# A minibinder against Methylobacterium thioredoxin

The target is thioredoxin from Methylobacterium: MTIPSVTDATFQAEVLDTAAPVLLKLWAPWCGPCRAMNPVIEEVAAEYADEIAVRAANIEADPAIAERLAVRGIPLLVLFRDGAEVGRVSGVLSKTRVCVFIDGHLGSAE

The starting binder is: SVEEILRQYKEFLEKKGLKPFDEDIPNNTEKMLKYLAKLSPEDRELMKYFYNVWWENVGKPKLQ

Co-folded model of the target and the binder:
């Protein structure tokens, strides 16, 4: 499954003004660690397809997103719920760690 | 060779007054973003090249 991209122009509608929670991955083309996370995020997107929307933002193409979120390092995962950031985690993470992050903020089965 | 490129990377960082990533396990790229902000456009491209060689040969294998 290909992760849909978000730009400076679509961020409000696709990340903030959504019914479902959104997991946003921030990355850049030069970021090797970001590429290491791609298979993990694809698995998460498939597993959580009925619970969350998963999106990606290229911070070189869309620097306003990076400024808005005060991005200090990538890869960065930011979880949004009801139009607000509820958590973030950075670095290369296992699928288990990403799932724990998501479940911890959304409360599994809640 | 990879060893020669990595030596050139260390020399590049030293010439620019920047620290190597030896102690930063590459879980995120905060230092890289700070370095890119300080560099000229052409030095940014060199930095990206050197960083990717380092990642593929040093950073990524250490995570696995």
């Amino acid at each position: 499954m290909t992760i849909p991209s978000v730009t400076d122009a679509t961020f409000q509608a696709e990340v903030l003004d959504t019914a479902a929670p959104v997991l946003l991955k921030l990355w850049a083309p030069w970021c090797g660690p970001c590429r290491a996370m791609n298979p993990v995020i694809e698995e998460v997107a498939a597993e959580y397809a009925d619970e969350i929307a998963v999106r990606a933002a290229n911070i070189e193409a869309d620097p306003a997103i990076a400024e808005r979120l005060a991005v200090r390092g990538i890869p960065l995962l930011v979880l949004f719920r009801d139009g607000a950031e509820v958590g973030r985690v950075s670095g290369v993470l296992s699928k288990t760690r990403v799932c724990v992050f998501i479940d911890g903020h959304l409360g599994s089965a809640e | 060779s990879v060893e020669e490129i990595l030596r050139q990377y260390k020399e590049f960082l030293e010439k620019k007054g920047l620290k190597p990533f030896d102690e930063d396990i590459p879980n995120n790229t905060e230092k890289m973003l700070k370095y890119l902000a300080k560099l000229s456009p052409e030095d940014r491209e060199l930095m990206k090249y050197f960083y990717n060689v380092w990642w593929e040969n040093v950073g990524k294998p250490k995570l696995q």

Every structure and every change in binding described here is a computed prediction, with no measurement behind it.

## The binder's helices 2 and 3

We begin with N27→R, in the binder's helix 2, and predicted binding is essentially unchanged. The asparagine only grazes the target's P75 and S90 through V92, and the arginine finds no lasting partner. The binder's I25 picks up the target's P33, but we keep the starting sequence as our working design.

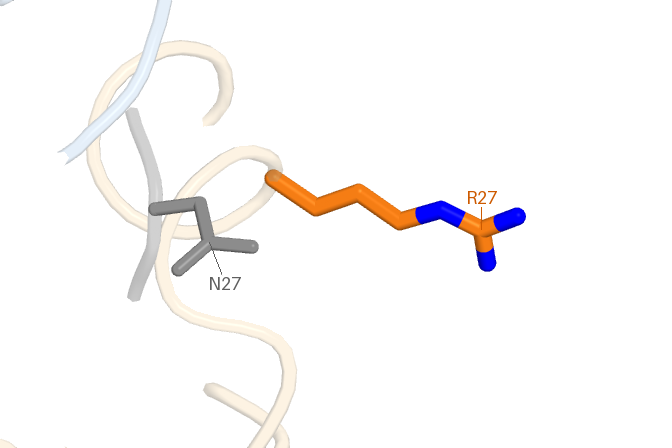
N27→R, with the old binder laid onto the new pose, the old side chain gray and the new one orange; target residues, blue in these close-ups, are too distant to appear. Only one of the repeated predictions is pictured each time, with dashes for its possible hydrogen bonds; the description keeps to bonds found in a majority of the models.

Next, M32→W, in the same helix, comes out behind in the prediction. The methionine lies against the target's W30, and with tryptophan there the model cannot place the binder reliably. A rigid double ring may be too bulky for a spot that suits a flexible chain.

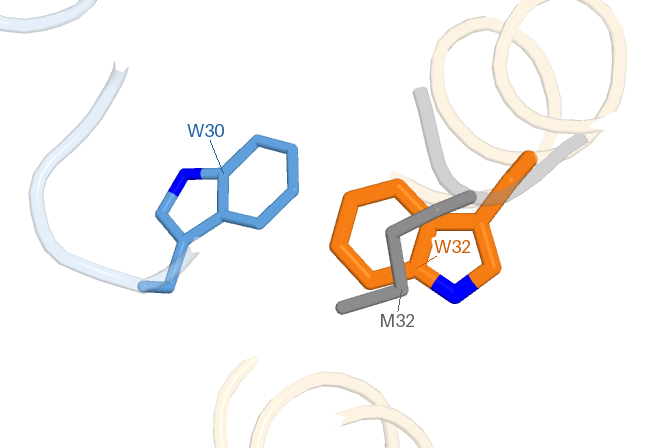
M32→W beside the target's W30.

With K48→M/L63→Q, predicted binding is greatly reduced. K48, in helix 3, rests on the target's W30 and forms a salt bridge with its E60, while L63, in the binder's tail, covers the target's V92. Methionine gives up the charge and glutamine makes a greasy contact polar. Either could matter, and the variant's pose is too uncertain to say more.

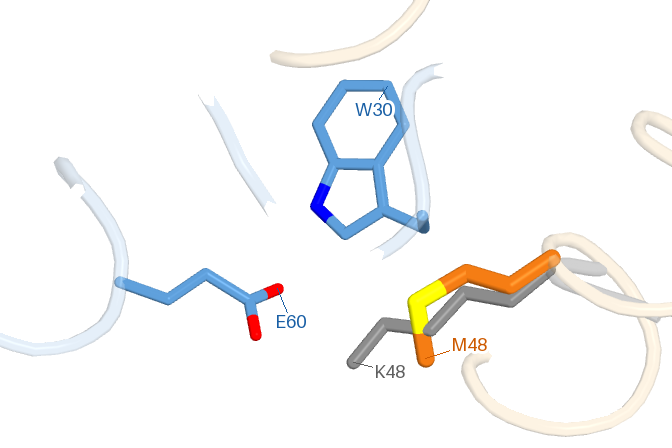
K48→M, with the variant laid onto the earlier design's pose, near the target's W30 and E60.

Back in helix 2, E30→Y/L36→G is inferior by the score and yields no dependable pose. Tyrosine cannot replace the glutamate's salt bridge to the target's R72. Glycine removes a side chain that touches the target's W30, and it tends to loosen helices too.

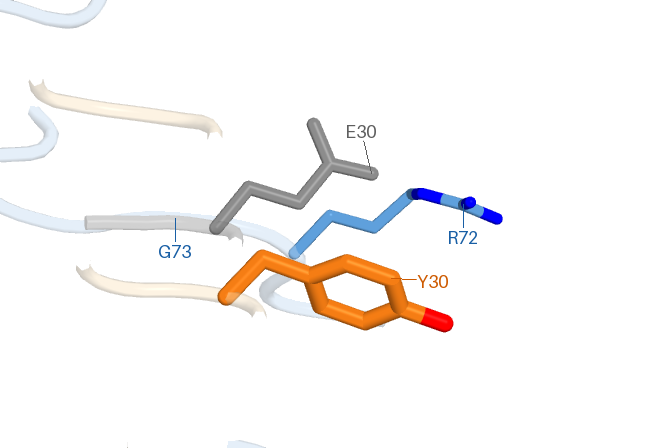
E30→Y near the target's R72 and G73.

The modelled interface also deteriorates with N28→P/L33→P, leaving the binder's placement uncertain. N28 has no stable partner, whereas L33 meets the target's W30 and G73. Proline lacks the backbone hydrogen that a helix uses, so these substitutions may distort helix 2.

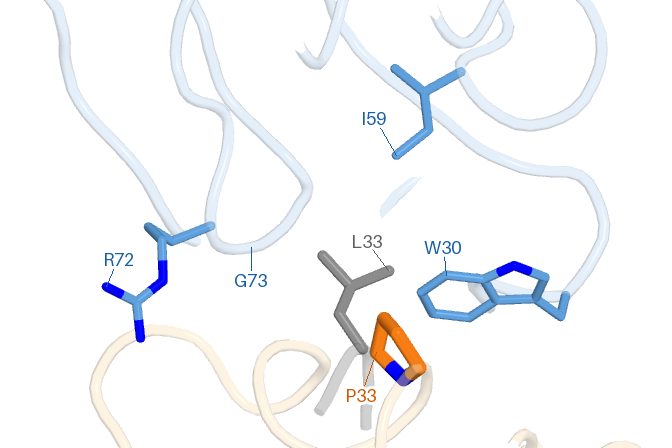
L33→P among the target's W30, I59, R72 and G73.

N28→V/E30→V is less likely to bind, by the model, which again settles on no clear arrangement. Both variants that remove the glutamate facing the target's R72 have fallen behind. That suggests the salt bridge matters, though each carries a second substitution, and valine is also a poor helix former.

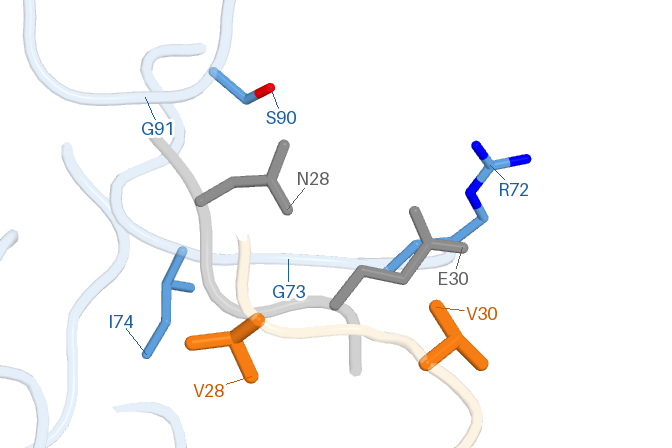
N28→V/E30→V, with the variant laid onto the earlier design's pose, near the target's R72, G73, I74, S90 and G91.

## Around the binder's position 33

Now take K31→Q/L33→I, both in helix 2: predicted binding is greatly improved, and this becomes the working design. Position 31 makes no steady contact before or after. Isoleucine keeps the target's W30 and lets go of G73. Elsewhere, the binder's N27 reaches the target's P33, and its E56 loses a salt bridge to the target's R35. Isoleucine branches closer to the backbone and may fit better, but this step cannot separate the two substitutions.

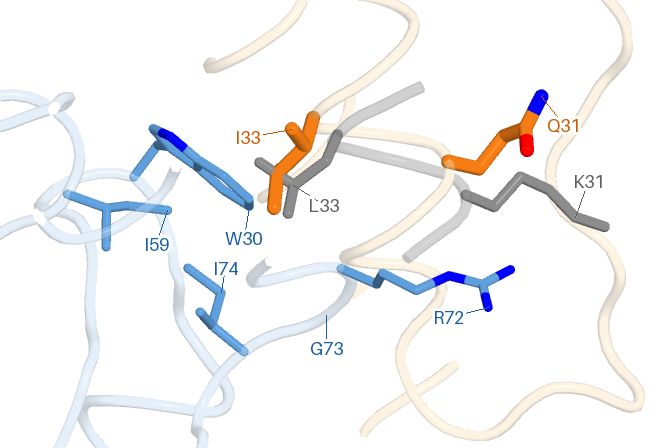
K31→Q/L33→I, with the target's W30, I59, R72, G73 and I74.

N52→K, in helix 3, leaves predicted binding about where it was, and we do not keep it. The asparagine's hydrogen bond to the target's R35 disappears, and lysine makes no lasting contact. That bond seems dispensable here.

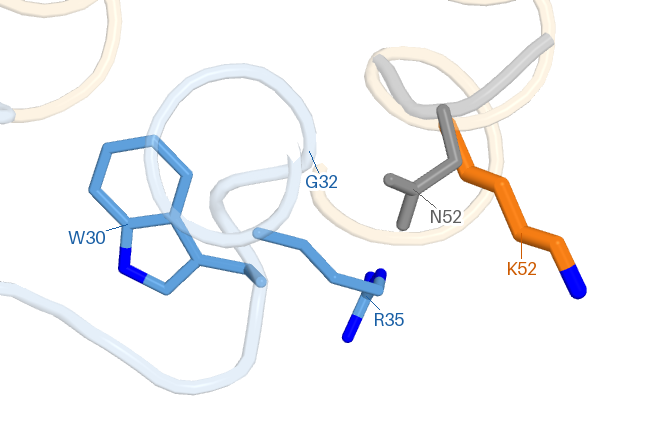
N52→K near the target's W30, G32 and R35.

I33→Y falls far behind in the prediction. Isoleucine sits against the target's W30, while the tyrosine variant has no trustworthy pose. This is a lone substitution, so we can infer that the site tolerates the large ring poorly.

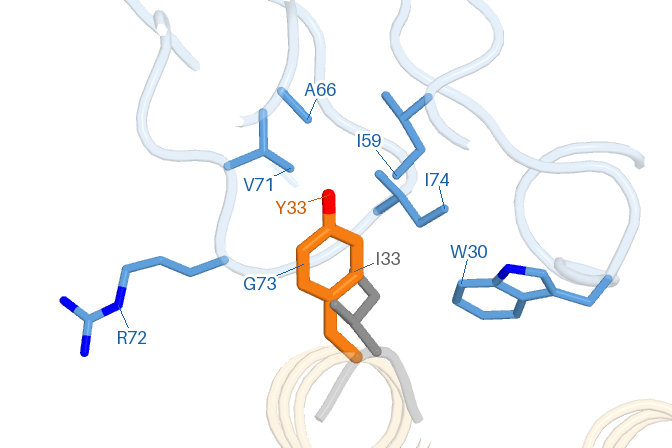
I33→Y amid the target's W30, I59, V71, R72 and I74.

For I33→L/R44→Q, predicted binding drops sharply. Leucine keeps the target's W30 and adds I59, and position 44, in helix 3, has no steady contact with either side chain. The binder's N52 gains a hydrogen bond to the target's W30 backbone, while its N27 loses the target's P33. These shifts do not explain so large a fall.

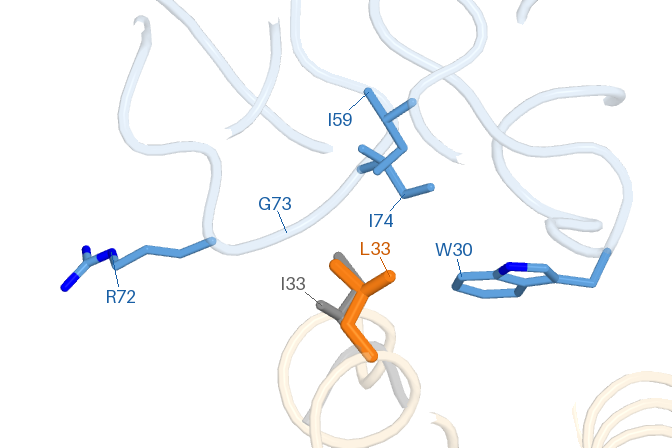
I33→L with the target's W30, I59 and R72 through I74.

N27→K comes out ahead in the prediction and joins the working design. The asparagine touches the target's P33, but the lysine has no stable partner. Instead, the binder's I25 settles against the target's P33 and V92, and its I33 reaches the target's I59. The benefit may lie in this nonpolar packing. Positive charge alone is a doubtful explanation, since arginine was neutral in the starting design.

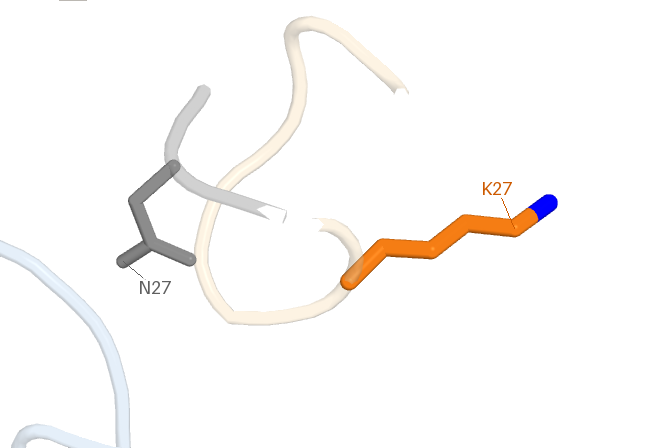
N27→K, with the old binder laid onto the new pose and no target residue close enough to draw.

## The loop before helix 2 and the neighbouring helices

With P26→L/I33→L, predicted binding is reduced. P26, in the loop leading into helix 2, lies on the target's G73 and S90; leucine keeps both and adds I74. Position 33 still meets the target's W30 and I59. No lost contact accounts for the result.

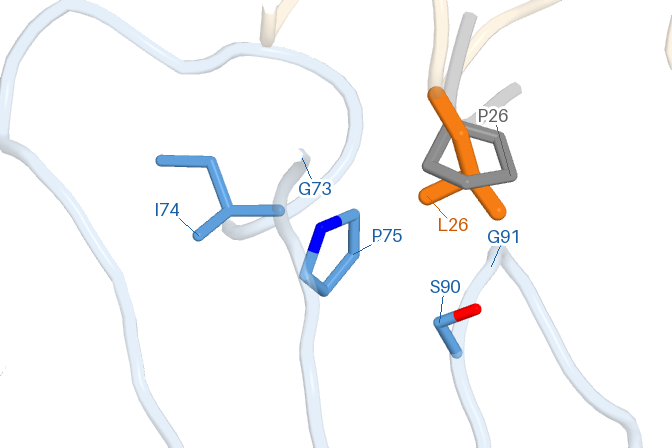
P26→L beside the target's G73, I74, P75, S90 and G91.

I33→L/Y51→F is inferior by the score. Position 33 retains its partners, and in helix 3 phenylalanine covers the target's W30 and P33 as tyrosine does. The binder's P26 gains the target's G91 and its N52 bonds to the target's W30 backbone, but its I25 slips off the target's V92. Every return to leucine at 33 has now fared worse, although always alongside another substitution.

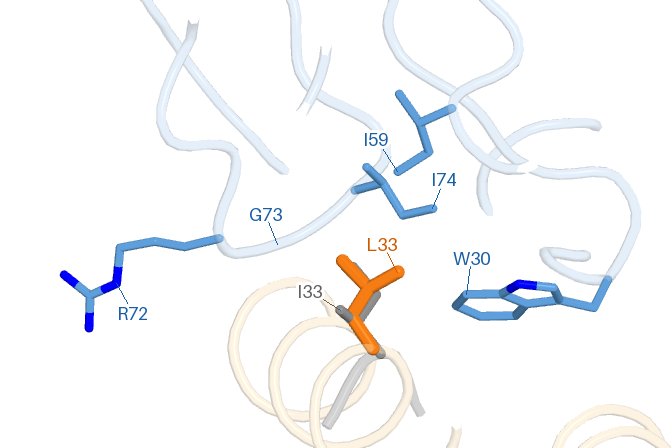
I33→L near the target's W30, I59, R72, G73 and I74.

Under I33→F, the modelled interface deteriorates severely. The ring keeps the target's W30 and I59 and extends to R72, G73 and I74, while the binder's N52 bonds to the target's R35. Touching more residues need not mean fitting better. Like tyrosine, phenylalanine probably crowds this space.

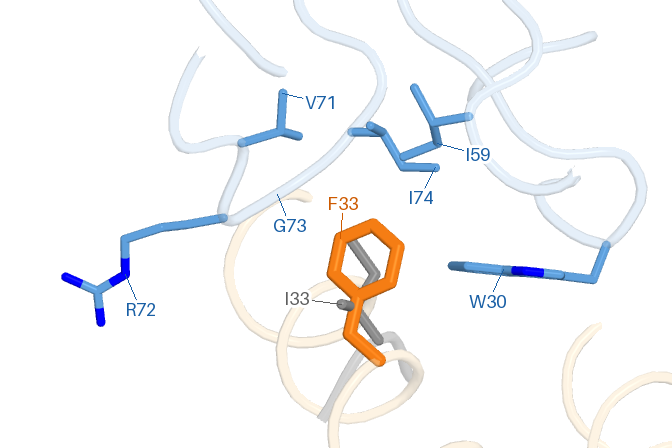
I33→F among the target's W30, I59 and V71 through I74.

P26→L on its own is less likely to bind, by the model. Leucine keeps the target's S90 and trades G73 for I74 and G91, while the binder's I25 loses the target's V92. Proline restricts the backbone, so it may hold this loop in a shape that suits the target.

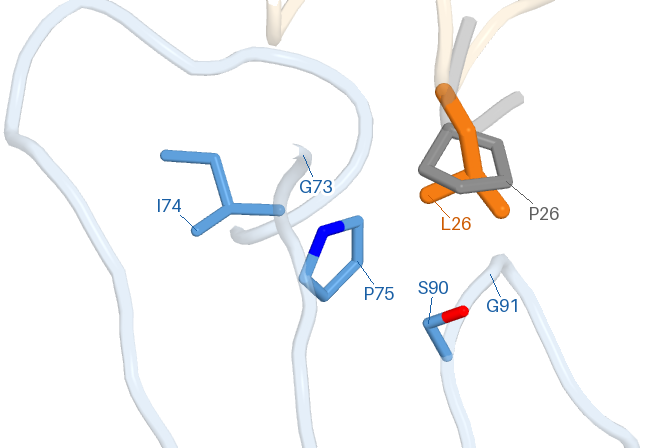
P26→L against the target's G73, I74, P75, S90 and G91.

In helix 3, Y51→L/N52→F reduces predicted binding a great deal. Leucine retains the target's W30 but loses P33, and phenylalanine merely brushes R35, with no ability to form asparagine's hydrogen bonds. The binder's E56 regains its salt bridge to R35, but its E45 comes close to the target's E60, another negative charge. Losing the ring at 51 is a plausible cause among several.

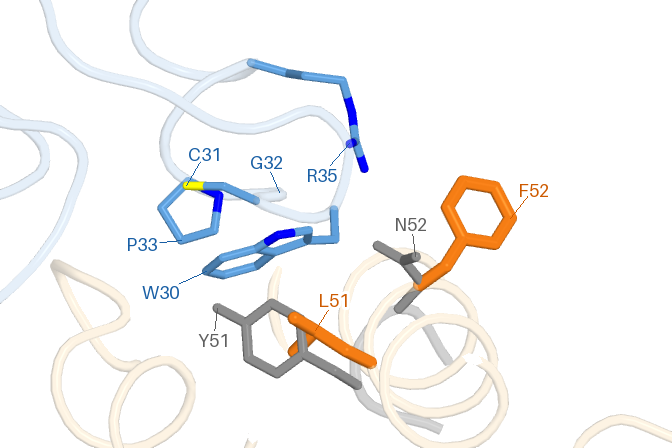
Y51→L/N52→F near the target's W30, C31, G32, P33 and R35.

I25→V/G59→A is superior by the score, and we carry both substitutions forward. In the loop, the smaller valine keeps isoleucine's contacts with the target's P33, G91 and V92. The binder's position 59 has no steady contact, but alanine may stabilize helix 3, where N52 now hydrogen-bonds to the target's W30 backbone and R35. Neither substitution can take the credit alone.

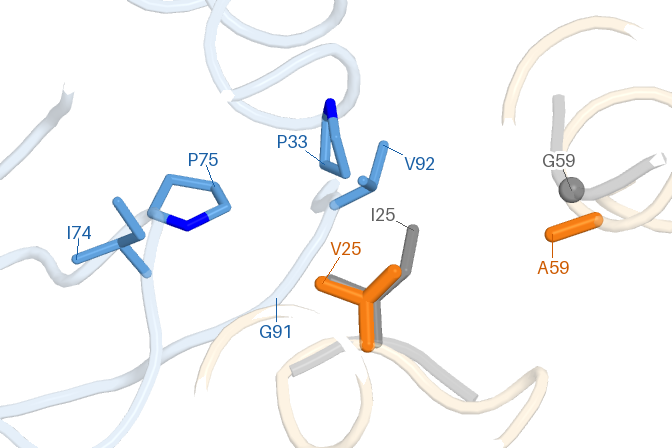
I25→V/G59→A, with the target's P33, I74, P75, G91 and V92.

V25→I/I33→Y lands far behind in the prediction. Position 25 keeps the same partners, but tyrosine loses the target's W30 and lies against I59, V71 and R72. Given the earlier aromatic substitutions at 33, tyrosine is the likelier cause.

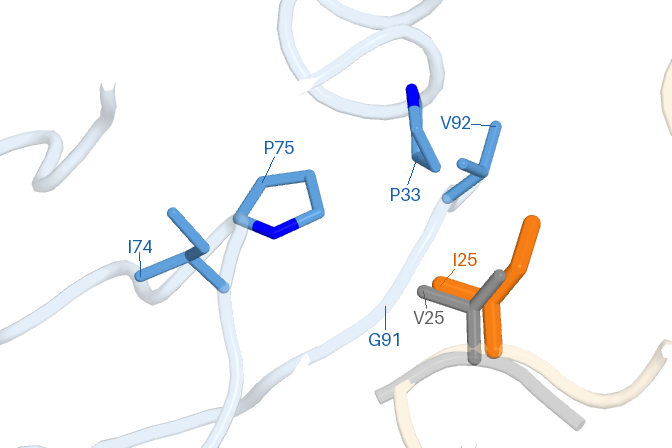
V25→I beside the target's P33, I74, P75, G91 and V92.

## What this thioredoxin wants from a binder

The best design carries I25→V/N27→K/K31→Q/L33→I/G59→A. Its predicted binding is greatly improved over the start, and its interface is modelled with confidence.

Its sequence is: SVEEILRQYKEFLEKKGLKPFDEDVPKNTEQMIKYLAKLSPEDRELMKYFYNVWWENVAKPKLQ

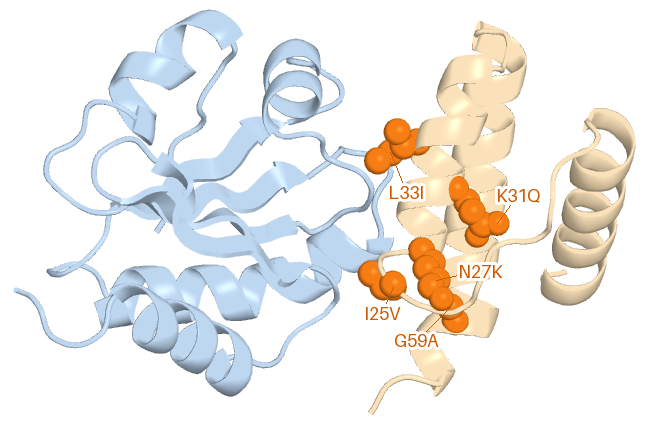
The whole final complex, with the target pale blue, the binder pale orange and side chains that differ from the start as orange spheres.

The predictions favor a close nonpolar fit around the target's W30, supplied by the binder's T29, M32, I33, L36, Y51 and the stem of K48. Position 33 does best with compact, branched isoleucine. The binder's Y51 and W55 lay aromatic rings on the target's P33, and its T29 hydrogen-bonds to the backbone of the target's I74.

Toward the target's S90 through V92, the predictions favor a small branched residue at binder position 25 and proline at 26, with L63 also covering V92. Lysine at 27 helps without a steady contact of its own. The best design retains complementary charges, its E30 facing the target's R72 and its K48 facing the target's E60, though neither was tested alone.

The predictions disfavor aromatic rings at binder position 33, tryptophan at 32 and leucine at 26. With less certainty, because the substitutions came in pairs, they also argue against leucine at 33, removing either of those charges, losing the ring at 51, or putting proline or glycine into helix 2.